# Point mutations in a minibinder against a DinB superfamily protein

Target, a DinB superfamily protein from Bacteroidota: MQSQIENVKRTRIFLLDLVKDLTVAELNEVPEGFNNNIIWNLGHLVWAQQGICYLRAGMEPKVDASLLTPFRSGTKPEGLIDEPAIAVIKQALLSTIDQLEQDYAASIWQQYTAWTTRYGVELKSIEDALNFLLYHEGMHAGYIMALKRIVKPALVAG

Starting binder, 63 residues: DEDEEFKKFLKSLTPEERERFREMFGEYFVNPNAPYFLAVLRGIFKAMKILGMTKEEFMKLIK

A model of the two together, with the target as the first chain:
């Protein structure tokens, strides 16, 4: 499990590096044909990790509700997320995984309410949750990379 | 190289597996049959490489 948490952290670091050259406008752009944007997806990763790891275990989230409610499944961008709010989201992307690492090492999970994700994966323990989390991070990382290609096109290779 | 590896990945996907990937992001598109699916698949392929996961391991997680 420690290696799975490290891989989630590596994915979060990769995402922060991927988006570091994007402007507020680019992070907030909802491209034609899409229902959301890059910054929503970054917030969604914070929301998903908190839900999957803590709420489903009967615990309180480790971040303020203002970081969670706008990014839960079924929501979409409803206005500009400004530079201060972006900075809070970016900090939470790392601090939530640091907290997860500490909490796992401290063995804080006493229970986990079994549930089945919308993707058909049954999660019965924190270990199941951590395996699914890595997968979920990877899917959204791939989606964010696709969005970035649209909002900030790279030079075409010769 | 990377383009050849991605083409091999695409060819390895069954119609059912392609539909599973499409379902994961269907709500994120105005039209779920929009032409952006290939770009998302390329992103997922890159993410799998970063994570050191095989297609088989990844597909187990989405059943």
């Amino acid at each position: 499990m420690q290696s799975q948490i490290e891989n989630v952290k590596r994915t979060r670091i990769f995402l922060l590096d991927l988006v570091k050259d994007l402007t507020v406008a680019e992070l907030n752009e909802v491209p034609e044909g899409f229902n959301n944007n890059i910054i929503w997806n970054l917030g969604h990763l914070v929301w998903a990790q908190q839900g999957i790891c803590y709420l489903r275990a009967g615990m309180e989230p480790k971040v303020d509700a203002s970081l969670l409610t706008p990014f839960r499944s079924g929501t979409k961008p409803e206005g500009l997320i400004d530079e201060p709010a972006i900075a809070v989201i970016k900090q939470a992307l790392l601090s939530t995984i640091d907290q997860l690492e500490q909490d796992y090492a401290a063995s804080i999970w006493q229970q986990y309410t079994a549930w089945t994700t919308r993707y058909g994966v049954e999660l019965k323990s924190i270990e199941d949750a951590l395996n699914f989390l890595l997968y979920h991070e990877g899917m959204h990382a791939g989606y964010i990379m696709a969005l970035k290609r649209i909002v900030k096109p790279a030079l075409v290779a010769g | 190289d990377e383009d050849e590896e991605f083409k091999k990945f695409l060819k390895s996907l069954t119609p059912e597996e392609r539909e599973r990937f499409r379902e994961m992001f269907g709500e994120y598109f105005v039209n779920p049959n929009a032409p952006y699916f290939l770009a998302v698949l390329r992103g997922i392929f890159k993410a799998m490489k970063i994570l050191g996961m095989t297609k088989e391991e990844f597909m187990k997680l989405i059943k």

The site combines a helical face of the target, including Y135, M139 and Y143, with a loop spanning E32 to N35. Binder helices 2, 3 and 4 rest against the helical face, while binder loop residues E27 to V30 hydrogen-bond to the target loop through their backbone. All structures and outcomes here are computed predictions, not laboratory measurements. Each design adds a mutation to the current lead, initially the starting binder.

## F25R

Carrying F25R, the binder is predicted to bind the target less readily. F25, in helix 2, lies against target M139 and Y143, whereas the arginine variant cannot be placed reliably. A charged side chain probably suits this largely nonpolar patch poorly. F25 is retained.

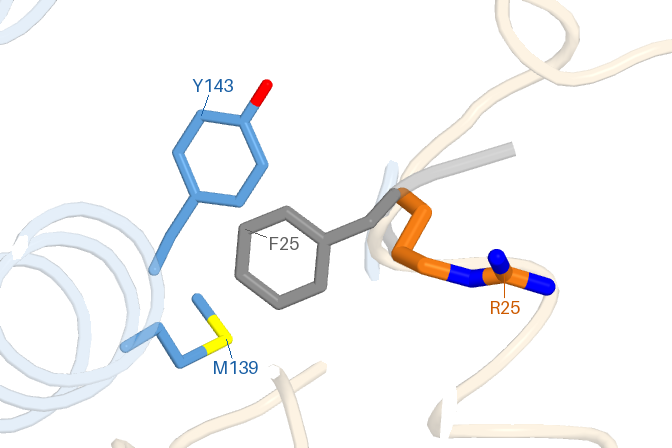
F25R overlaid on the earlier pose near target M139 and Y143, with the old side chain gray, the new one orange and target residues blue. Dashes in these pictures mark polar contacts in a single prediction; a bond that most other predictions lack is treated as absent in the text.

## I62K

Against the current lead, I62K is predicted to make a poorer binder. I62, in helix 4, only grazes target Y119 and V121, yet lysine leaves the pose uncertain. Such light contact explains little, although a charge may be unwelcome beside these residues. I62 stays.

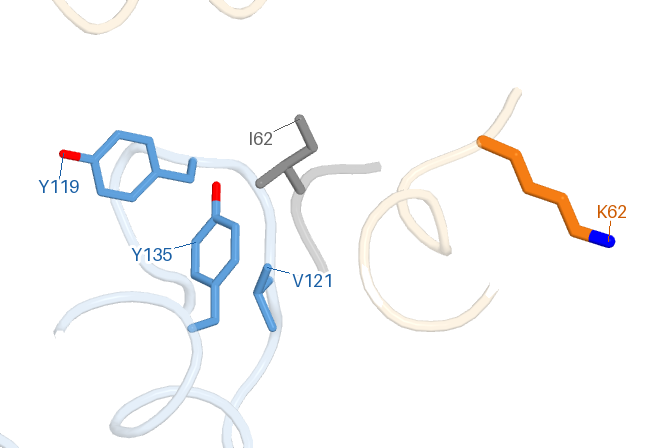
I62K overlaid on the earlier pose near target Y119, V121 and Y135.

## I44T

The I44T variant is about level with the current lead in predicted binding. Isoleucine and threonine at this helix 3 position both brush target M139 and G142, and binder Y28 gains hydrogen bonds to target H140 and Y143. Threonine is also compact and β-branched, which may explain the tolerance. The mutation is not adopted.

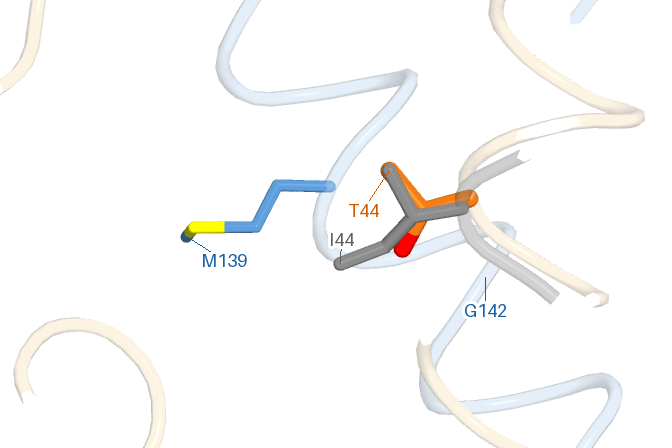
I44T with target M139 and G142.

## R20W

Per the model, R20W probably leaves affinity about the same. R20, in helix 2, hydrogen-bonds to the backbone of target Y119. The tryptophan variant has no dependable pose, so whether the ring replaces that interaction is unknown and the tie deserves caution. R20 is kept.

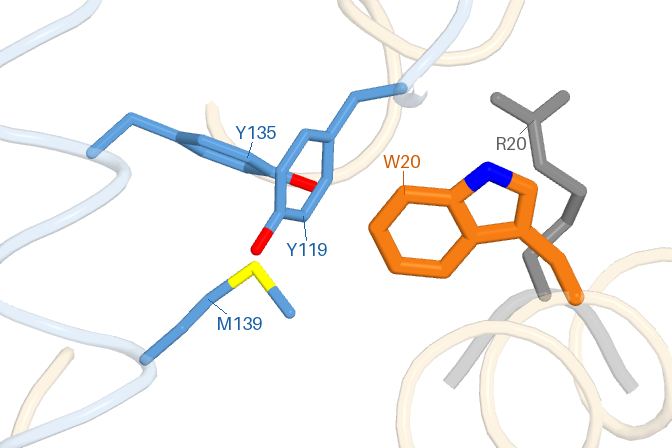
R20W with target Y119, Y135 and M139.

## L61Y

With L61Y, the binder likely ranks above the current lead. L61, in helix 4, contacts target Y135; tyrosine keeps that contact and extends to V121, N131 and F132. Binder K63 also reaches target G120. The larger ring plausibly covers more surface in this background, and the design becomes the current lead.

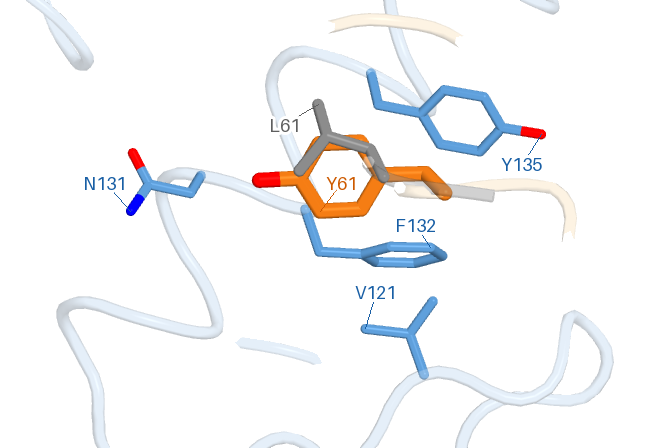
L61Y with target V121, N131, F132 and Y135.

## A47Y

Predicted engagement of the target strengthens with A47Y. A47, in helix 3, touches only target G138. Tyrosine lies against T11, E137, G138 and A141, and hydrogen-bonds to T11 and the backbone of L134. Binder F58 also gains contact with G138. The small target residues at 138 and 141 appear to leave room for a ring whose hydroxyl can reach polar partners. This design, carrying L61Y+A47Y, is the new lead.

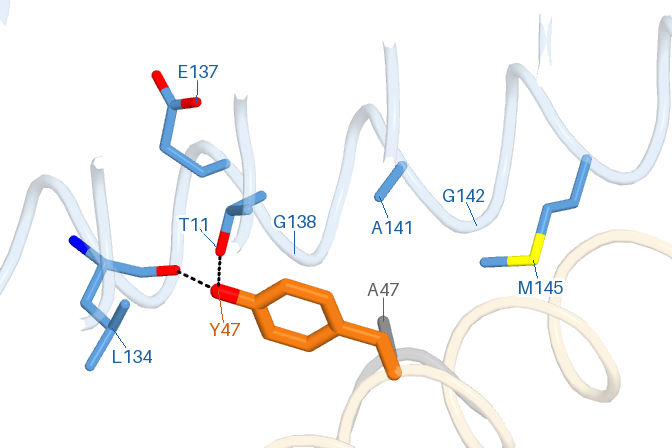
A47Y with target T11, L134, E137, G138 and A141.

## Y61L

Given Y61L, which restores the original leucine, the binder is predicted to bind far more readily. Y61 contacts target N131, F132 and Y135, while leucine contacts N131, L134 and Y135. Helix 2 engages further: R20 hydrogen-bonds to the target Y119 backbone, E23 meets Y119 and F21 meets M139. Binder Y28 loses its hydrogen bonds to H140 and Y143, and binder A39 leaves target A146.

Tyrosine at 61 is thus favored alongside A47, but leucine alongside Y47. One possible reason is that the two tyrosines together hinder the seating of the helices. The reversion is carried forward, leaving A47Y as the current lead's only mutation.

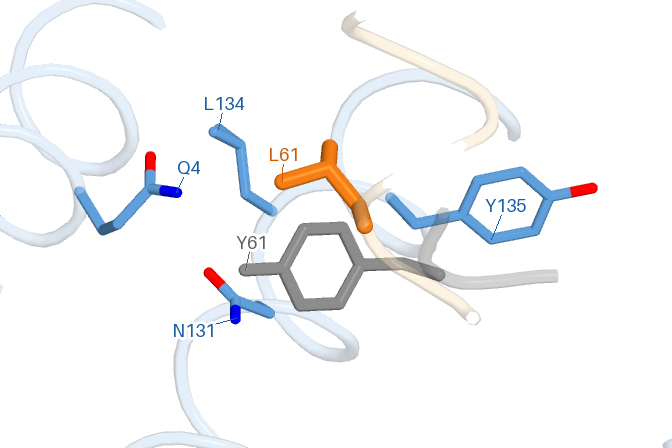
Y61L with target N131, L134 and Y135, the old binder overlaid on the new pose.

## I44Y

Relative to the current lead, I44Y is predicted to give a far poorer binder. I44 now rests on target M139, and tyrosine adds G138. Other helix 3 residues gain contacts, including A39 and V40 with target A146, but helix 2 loses those of F21 with M139, E23 with Y119 and M24 with H136. A position that accepts the smaller threonine may be too tight for a ring, which would displace helix 2. I44 stays.

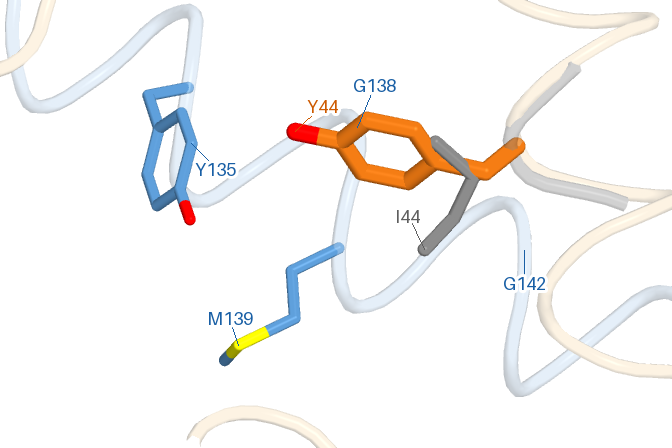
I44Y with target Y135, G138, M139 and G142.

## F25V

The F25V variant is far inferior to the current lead in computed binding. Phenylalanine spans target M139 and Y143, whereas valine hardly reaches M139. Binder E27 also loses its backbone hydrogen bond to target N35, and new hydrogen bonds from binder Y28 and Y47 do not compensate. Together with F25R, this suggests that the position needs both size and nonpolar character. The lead is unchanged.

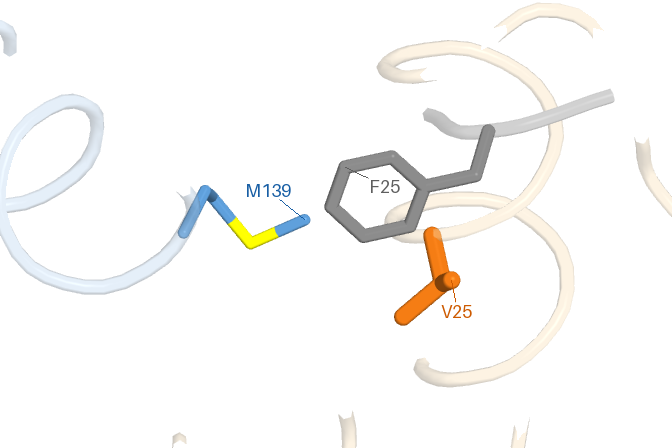
F25V with target M139, the old binder overlaid on the new pose.

## Y28N

According to the model, Y28N probably lowers affinity. Y28, in the binder loop, forms a backbone-to-backbone hydrogen bond with target N35 and lies against N36, W40, H140 and Y143. Asparagine only skims N36 and W40, and neighboring F29 loses its own backbone bond to N35. The ring probably anchors the loop where its backbone can pair with the target. Y28 is retained.

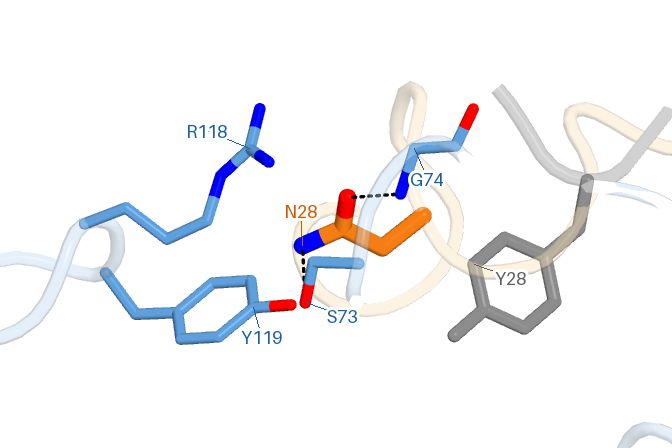
Y28N near target S73, G74, R118 and Y119, the old binder overlaid on the new pose.

## K46A

With K46A, the binder likely ranks alongside the current lead. K46, in helix 3, lies against target M145, which alanine scarcely reaches. The lysine's contact therefore seems to contribute little. The mutation is not carried forward.

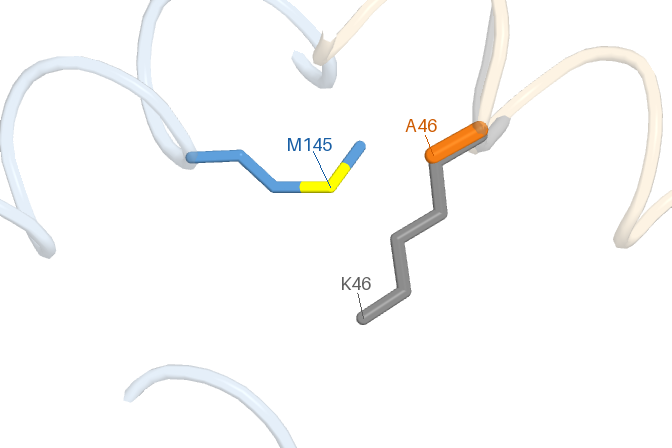
K46A with target M145.

## K46N

Modelled engagement of the target is essentially unchanged by K46N. Asparagine trades the lysine's contact with target M145 for glancing ones with M145 and R149. As with alanine, removing a positive charge near R149 brings no evident benefit, suggesting a tolerant position. K46 remains.

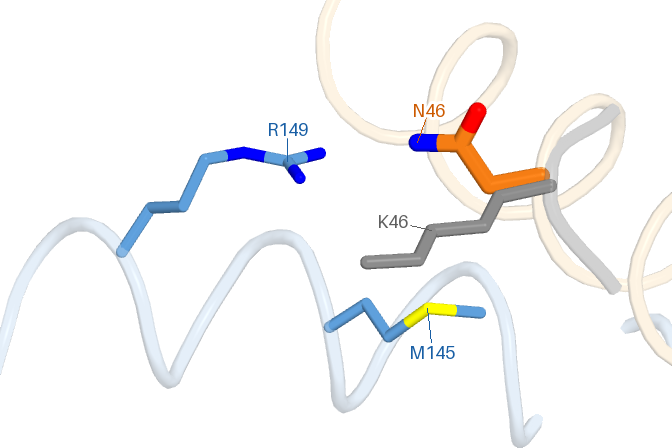
K46N with target M145 and R149.

## M24F

Bearing M24F, the binder is expected to bind about as before. M24, in helix 2, sits against target Y119, Y135, H136 and M139; phenylalanine keeps these and adds H140. Binder Y28 regains its hydrogen bonds to H140 and Y143, while a few contacts elsewhere lapse, including that of binder E23 with Y119. Either large nonpolar side chain appears to fill this space adequately. M24 is kept.

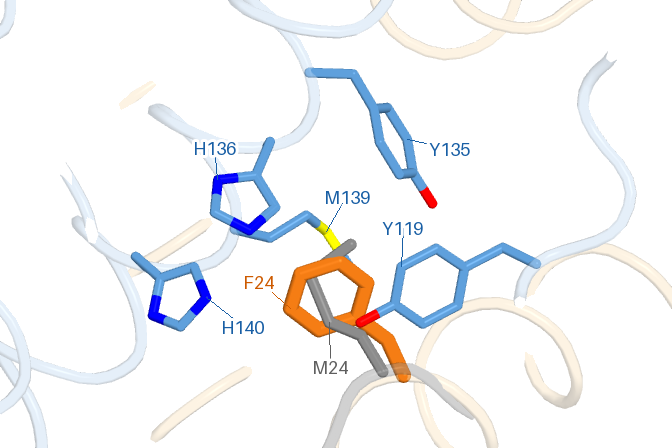
M24F with target Y119, Y135, H136, M139 and H140.

## I44E

Against the current lead, I44E is predicted to make a much poorer binder. Isoleucine contacts target M139, but the glutamate variant yields no trustworthy pose. Burying a carboxylate against methionine would be costly. Across its three substitutions, position 44 seems to need a compact, uncharged side chain. The lead is unchanged.

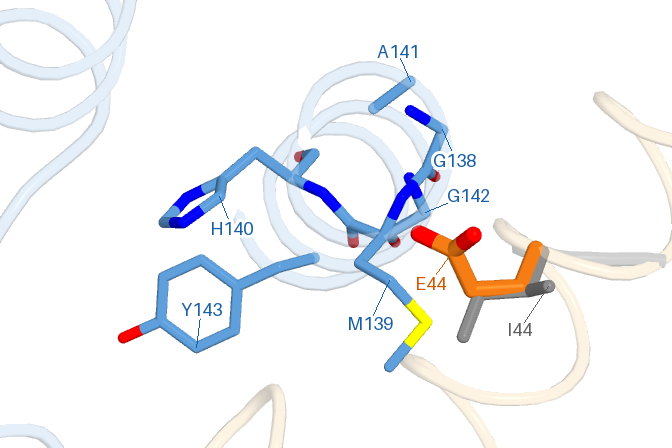
I44E overlaid on the earlier pose near target G138, M139, G142 and Y143.

## Y28D

The Y28D variant falls below the current lead in predicted binding. Aspartate forms a salt bridge with target R118 but gives up the tyrosine's backbone bond to N35 and its contacts with N36, W40, H140 and Y143. As with asparagine, a short polar side chain apparently cannot replace the ring, even with a charged partner. Y28 stays.

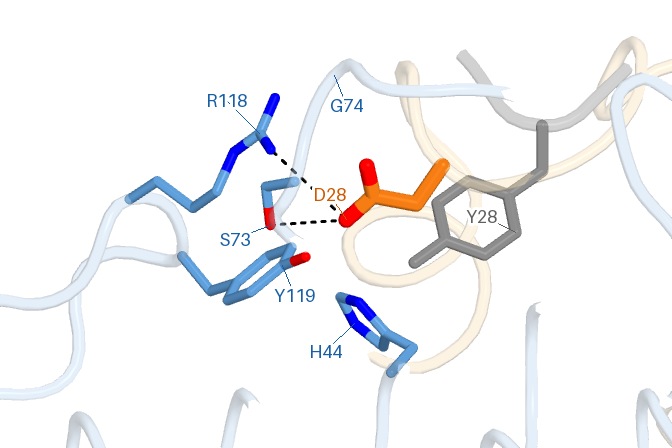
Y28D near target H44, G74, R118 and Y119, the old binder overlaid on the new pose.

## Y36D

Per the model, Y36D probably reduces affinity. Y36, in helix 3, hydrogen-bonds to the backbone of target E32 and lies against G33 and F34. Aspartate makes no lasting target contact, while contacts elsewhere shift in both directions. It is probably too short to reach the target loop, and its charge may be disfavored near E32. Y36 is retained.

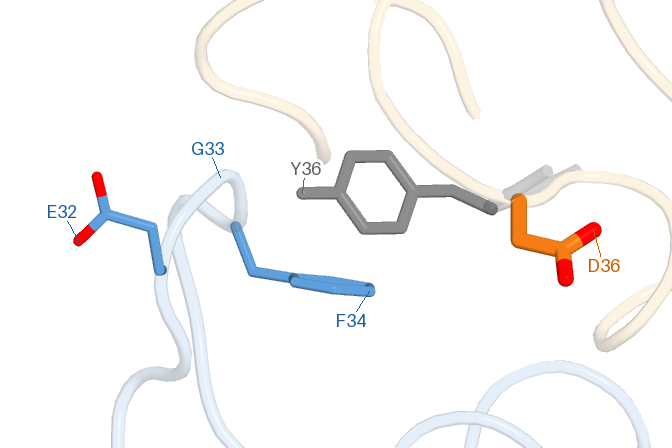
Y36D with target E32, G33 and F34.

## R42Y

With R42Y, the binder likely ranks level with the current lead. R42, in helix 3, sits close to the like-charged target R149, and tyrosine touches R149 only lightly. Any repulsion relieved appears to be minor. The mutation is not adopted.

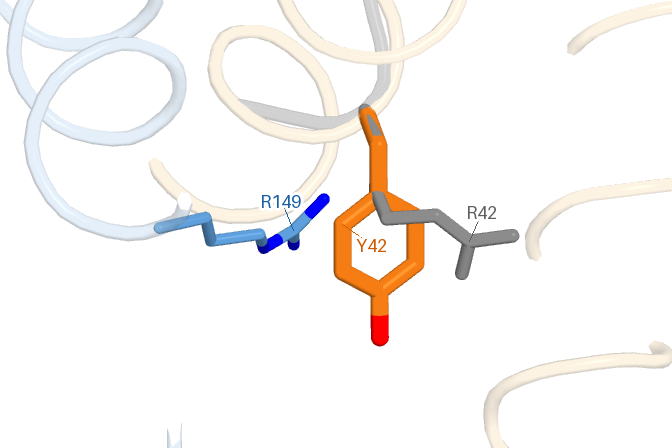
R42Y with target R149.

## Final design

The best design overall is the starting binder with A47Y alone: DEDEEFKKFLKSLTPEERERFREMFGEYFVNPNAPYFLAVLRGIFKYMKILGMTKEEFMKLIK

It is predicted to bind far better than the start, and its interface is modelled with confidence. In this model, Y47 hydrogen-bonds to target T11 and contacts G138 and A141, with binder I50 and L51 nearby against target N7, R10 and F14.

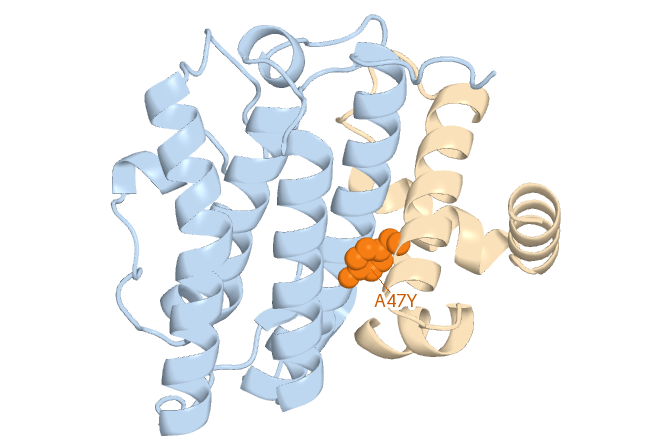
The final complex, with the target pale blue, the binder pale orange and the side chain changed by A47Y as orange spheres.

## What this target wants from a binder

The predictions favor nonpolar coverage of target Y135, M139 and Y143, flanked by tyrosines. Binder position 25 needs a large nonpolar side chain such as phenylalanine, and position 24 accepts methionine or phenylalanine. Position 44 favors a compact, uncharged residue, either isoleucine or, in the starting background, threonine. Tyrosine at 47 fills the space over target G138 and A141 and bonds to T11. With it in place, leucine is much preferred to tyrosine at 61, so mutations need to be judged in combination.

At the target loop, the predictions favor keeping binder Y28, which lies against W40, H140 and Y143 while its backbone pairs with N35, and binder Y36, which reaches E32 to F34. Positions 42 and 46, near target M145 and R149, tolerate the substitutions tried but gain nothing from them.

The changes to avoid are charge at 25, 44 or 62, a small side chain at 25, a bulky ring at 44, and short polar residues at 28 or 36.